Side-chain variants of a minibinder against Funneliformis 7990_t:CDS:1

A phenylalanine on a strand of the target, 7990_t:CDS:1 from Funneliformis, lay where the first strand and second helix of a 68-residue minibinder met its surface. Target helices and loops completed the site. All structures and changes in binding described here were computed, and none was confirmed by measurement.

Target sequence, possibly one domain of the protein: MYINSLETRIQANGKFPVPLKGESYFHHHQPVKFHATIEGTPLIITSEAGEIFLTDKRIIFIARKPSPIDDFENFQIMLEDITSSILFPSKKDTFSVNVTLRSGIEIIMSFSYEKDHLEDKKIFEAYYGMLVAQASQGDQSNDDDKDPLLQSSAIFEHLILKSNRESILESDTRQEFR

Starting binder: HFSVYHLLFLIHLKDGSVYEIDLILESNESYNRAIRRLRRIIKETDEKHIRRAAKIVLMLAKYLWSQQ

Predicted starting complex, target first:
């Protein structure tokens, strides 16, 4: 986890992270409320409103205002540094996760969306599961017949098959693209 | 009544330009258009990381729409 080290550039609608080489952005949403604790420390990180970004390389948060207590402005977590990720129950508008990093640091964090933006939270949650699973596969990404996204997405494929079972009549008869 | 999903992603090209893709899933027609567009990108791109990104978005779109 890297705090207050994010490089940004000014874009038409505010600050945007400087992209890493070959980085694709899949999710951007504001406002998001953030809360985290780092286990084994007294550290508590909060923001009442900020921007969340999710890429194939990292999770990024940019606070709208620096925290007056600890000057917290931003963080980033490299997906390749995540060794364990455990989702836990929370409010409908809140994504909550316990993340263990390669360094052994354990972070309990929550991202809260506005009550009328449950679809955006669902999008984040689905991307998070897929992208963290992809990052855990390591260096197998260069072979087209061994696409790590298809191999590492077992949980995501299971979720799709489960949902398709509930709508089989429509899905099977309409898999052709009209 | 369908939930509306707004899927946005940025593709960084070799020349340093950014290709923005905005997909709106609000009906069976818009969903089918989004799937066709993503499959076209997957077939036509010569960039492995762009192909991978488009495959991620395709799987997500199918998942979200299957919840309808």

Each trial mutated the binder and was compared with the parent, the best design up to that point.

Trial 1 changed Y to T at position 5, and the predicted outcome was a loss of affinity. Y5, on the first strand, had packed against target E119 and I123. The mutant could not be placed reliably on the target, perhaps because threonine was too short to cover that surface.

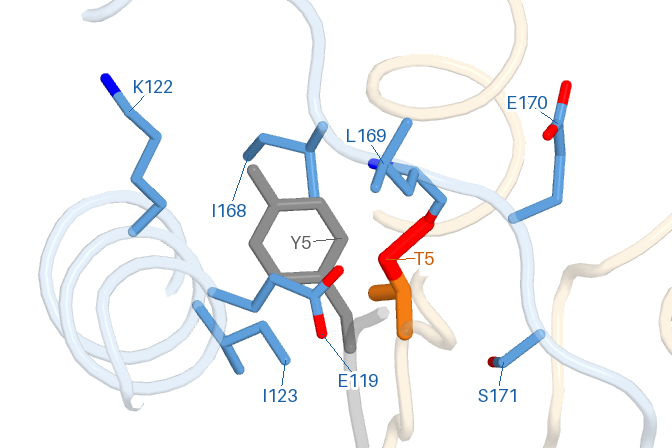
Y to T at position 5 with target residues including E119, K122 and I123, showing the old side chain in gray, the new in orange and the target's in blue. Each close-up shows one of several predicted models, with close polar atoms joined by dashes; only those that persist from model to model count as bonds in the text.

Trial 2, H to M at position 6, was classified by prediction as affinity-neutral. Either side chain at this strand position only grazed target I123, so little seemed to depend on it. The binder shifted and its K48 reached target D143, but the parent was kept.

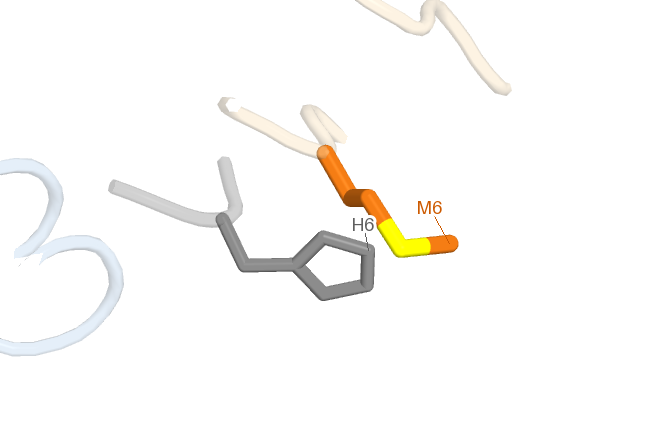
H to M at position 6, with no target residue near enough to be drawn.

In trial 3, with Y to W at position 63, predicted binding deteriorated. Y63, on the second helix, had rested against target A126, F156 and I160. No dependable pose emerged with tryptophan, suggesting that its larger ring fitted this hydrophobic patch poorly.

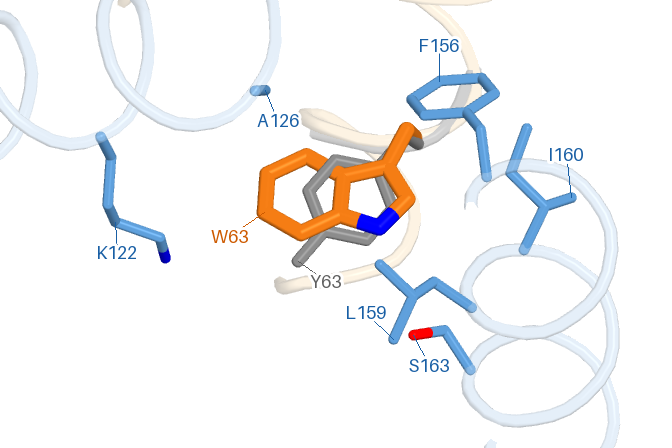
Y to W at position 63, laid onto the parent's pose near target A126, F156 and I160.

Trial 4 changed R to I at position 52, with a predicted loss of affinity. R52, on the second helix, had packed against target L149, whereas the mutant's placement was uncertain. Although isoleucine is hydrophobic, it may have lacked arginine's reach or its water-compatible tip.

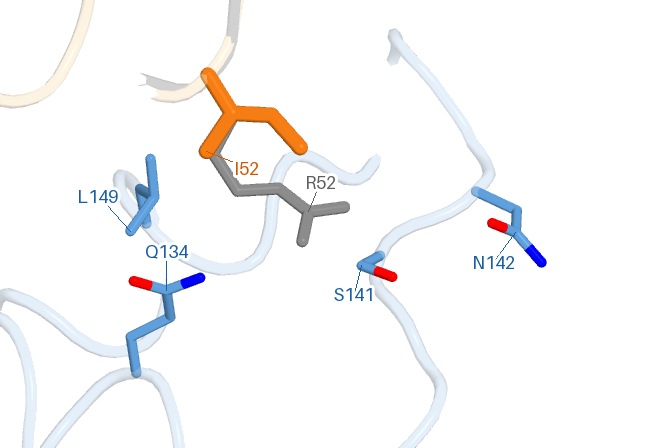
R to I at position 52, laid onto the parent's pose near target Q134, S141, N142 and L149.

Trial 5 combined H to D at position 49 with A to M at position 53 and was computed to be affinity-reducing. Of these second-helix residues, H49 had no consistent target contact, while A53 lay against target F26. The mutant gave no reliable pose. Crowding of F26 was plausible, but could not be separated from an effect of the new negative charge.

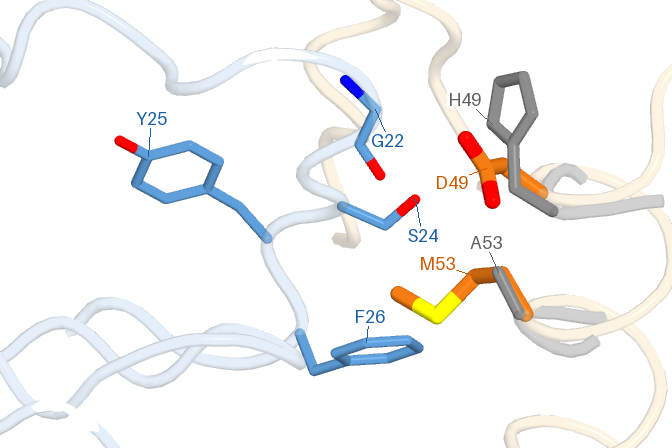
H to D at position 49 and A to M at position 53, laid onto the parent's pose near target G22, S24, Y25 and F26.

In trial 6, with I to F at position 56, modelled binding deteriorated. I56 had sat centrally on the helix face, touching target F26, Y127, M130, L131 and L149. The mutant could not be positioned with confidence, possibly because a rigid ring was too bulky for so enclosed a spot.

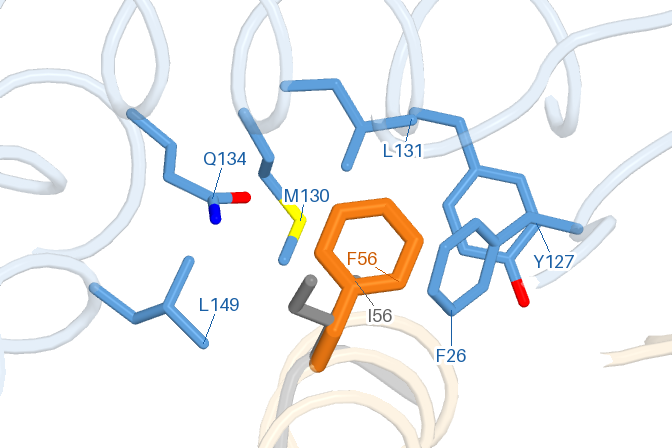
I to F at position 56, laid onto the parent's pose near target F26, Y127, M130, L131 and L149.

Trial 7 changed M to Q at position 59, and the prediction was essentially no change in affinity. On the second helix, methionine had touched target M130 and F156, while glutamine kept only M130 in a shifted pose. A polar side chain of similar length thus seemed tolerable, but it was not carried forward.

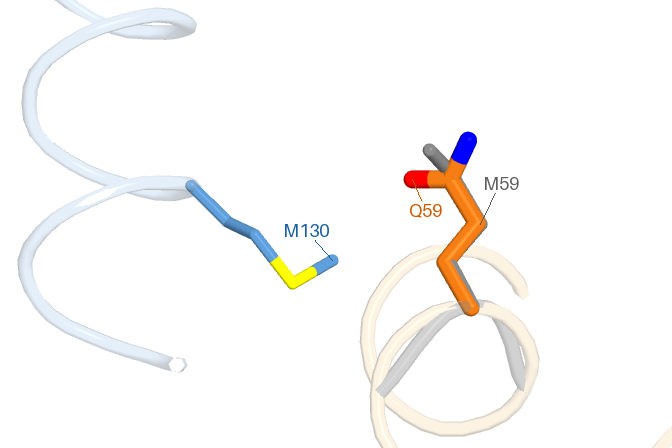
M to Q at position 59 beside target M130, with the parent laid onto the new pose.

Trial 8, V to T at position 57, was classified by prediction as affinity-enhancing. Valine on the second helix had packed against target F26, whereas threonine formed a hydrogen bond to target Y127. Threonine has nearly the shape of valine with a hydroxyl replacing a methyl, so it probably gave the tyrosine a polar partner without added bulk. As the pose shifted, binder I11 met target S24, binder H12 made a backbone hydrogen bond with target E23, and binder M59 reached target L149, although binder I56 left target L131. This mutant became the parent.

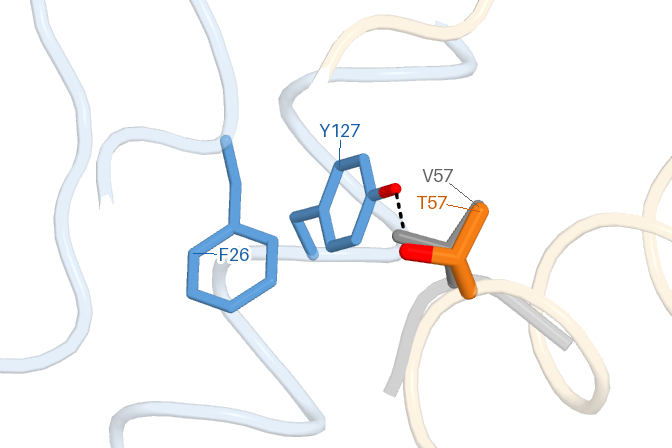
V to T at position 57 with target F26 and Y127.

In trial 9, with I to M at position 56, predicted binding deteriorated. In this parent, isoleucine touched target F26 and Y127, and methionine extended that reach to M130, L131 and L149. However, the binder moved, and its I11 and H12 lost their contacts with target S24 and E23. Together with the phenylalanine result, this suggested that compact, branched isoleucine seated the helix better than longer side chains.

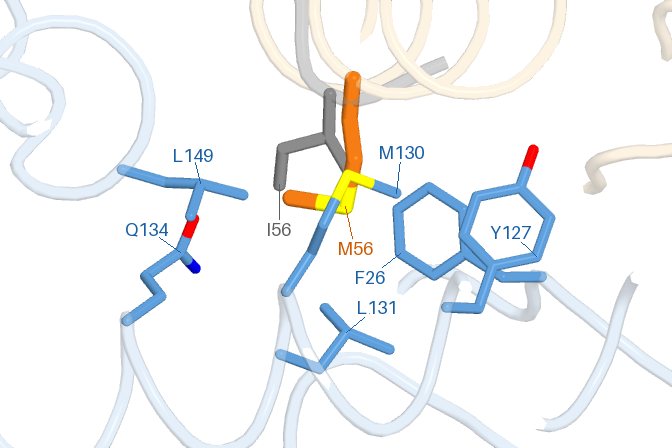
I to M at position 56 with target F26, Y127, M130, L131, Q134 and L149.

Trial 10 changed L to F at both positions 60 and 64 on the second helix, and the predicted outcome was a loss of affinity. F60 retained target A126, Y127 and M130, while F64 added target I123 and A126 to the existing K122 contact. The shifted binder gained packing from L10 to target F16 and Y25 and a salt bridge from R52 to target D147. It lost the hydrogen bonds from H12 and T57, and M59 left target L149. The rings may have displaced the helix, though neither was tested alone.

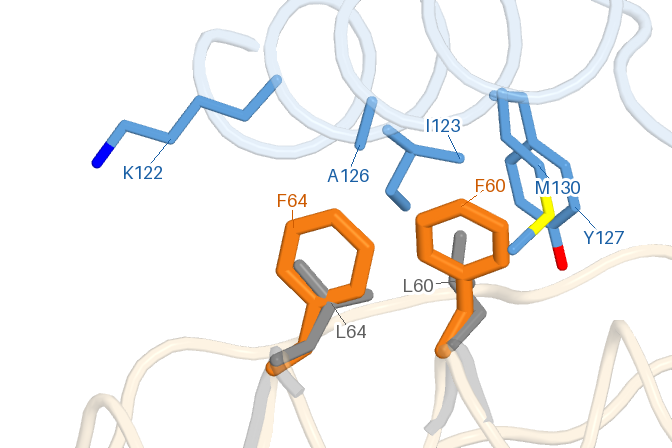
L to F at positions 60 and 64 near target K122, I123, A126, Y127 and M130, with the parent laid onto the new pose.

Trial 11 paired V to K at position 4 with S to R at position 66 and was computed to be affinity-reducing. Loop position 4 only brushed target E119 before and after, and helix position 66 made no lasting contact. Binder I56 gained target L131 and Q134 in a shifted pose, so the contacts did not explain the decline.

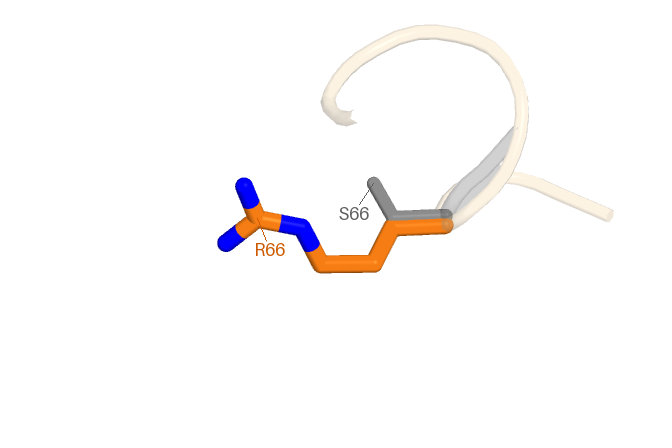
S to R at position 66, with the parent laid onto the new pose and no target residue near enough to be drawn.

In trial 12, with Q to W at position 67, modelled binding deteriorated sharply. Near the end of the second helix, glutamine had skimmed target S163, whereas tryptophan packed against target N164. Binder M59 gained target S153, and binder I11 lost target S24. These modest differences hardly accounted for so large a drop.

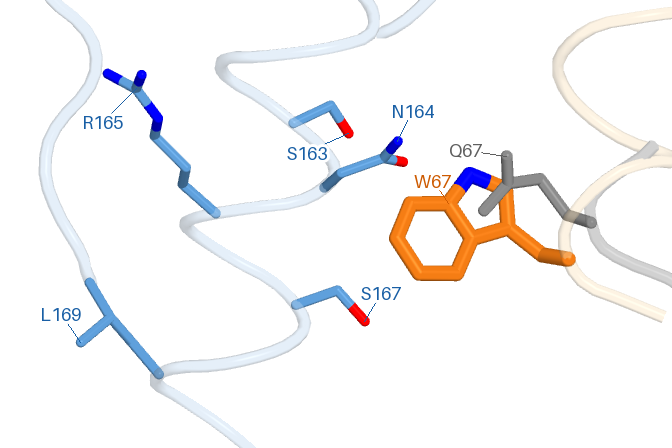
Q to W at position 67 with target S163, N164, R165, S167 and L169.

Trial 13 changed L to W at position 10, and the predicted outcome was a large gain of affinity. This first-strand residue kept its backbone hydrogen bond with target Y25, and the new ring packed against target Y25, H28 and F53. The broad indole probably reinforced the strand pairing by covering aromatic surface that leucine could not. The pose shifted and binder M59 lost target L149. The mutant, still carrying T57, became the parent.

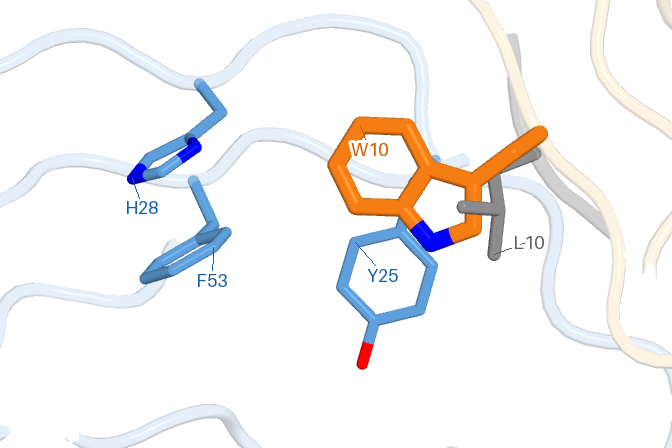
L to W at position 10 with target Y25, H28 and F53.

Trial 14 combined K to D at position 14 with L to V at position 60 and was classified by prediction as affinity-enhancing. Loop residue K14 had scarcely reached target K21, whereas aspartate packed against it, plausibly helped by the removal of like-charge repulsion. On the helix, V60 kept target A126 and Y127 but gave up M130. In the shifted pose, binder R52 hydrogen-bonded to target Q134, binder I56 packed against that glutamine, and binder T57 packed against target Y127, while binder W10 lost target H28. The smaller valine may have let the helix settle, but neither mutation could be credited alone. Both were carried forward.

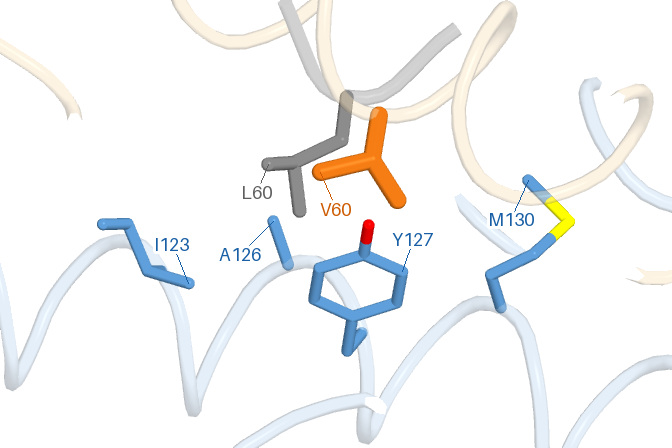
L to V at position 60 with target I123, A126, Y127 and M130.

In trial 15, with S to Y at position 3, predicted binding held steady. This loop residue kept target E119 and added K122. As the binder moved, its W10 regained target H28, but its I56 and M59 lost target M130 and S152, respectively. Gains and losses may have cancelled, and the parent was retained.

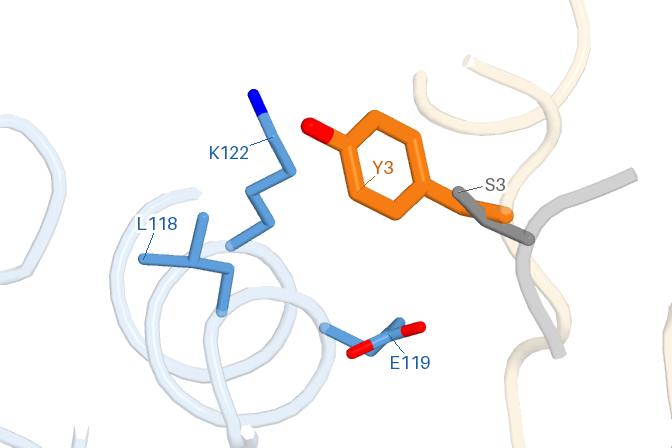
S to Y at position 3 with target L118, E119 and K122.

The best design overall came from trial 14. It carried W10, D14, T57 and V60 and was predicted to bind far better than the start, with a confidently modelled interface.

Final binder: HFSVYHLLFWIHLDDGSVYEIDLILESNESYNRAIRRLRRIIKETDEKHIRRAAKITLMVAKYLWSQQ

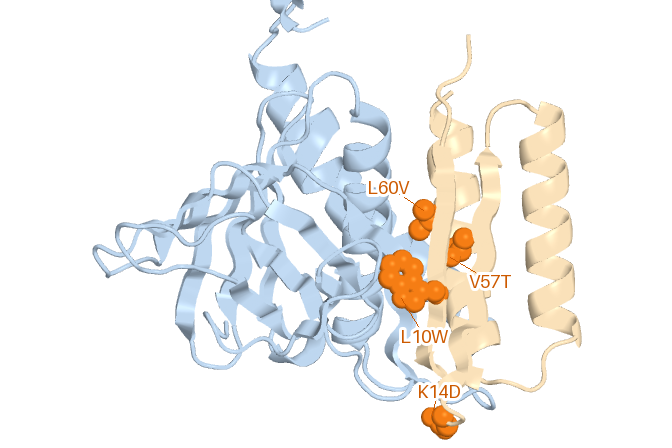
The final complex, with the target pale blue, the binder pale orange and side chains differing from the start as orange spheres.

The predictions favored a binder that paired one strand with the target and laid a helix across target F26 and Y127. On that strand, they favored a large aromatic at position 10 against target Y25, backbone hydrogen bonds from positions 10 and 12, and tyrosine at position 5 over target E119 and I123. On the helix, they preferred arginine at 52, compact isoleucine at 56, a small hydroxyl-bearing residue at 57 for target Y127, and tyrosine at 63. Aspartate at 14 and valine at 60 were supported only as a pair, while positions 3, 6 and 59 tolerated the alternatives tried. The predictions disfavored larger side chains at 56, 63 and 67, or at 60 and 64 together, and extra packing did not pay when the strand lost contact with target E23 or S24.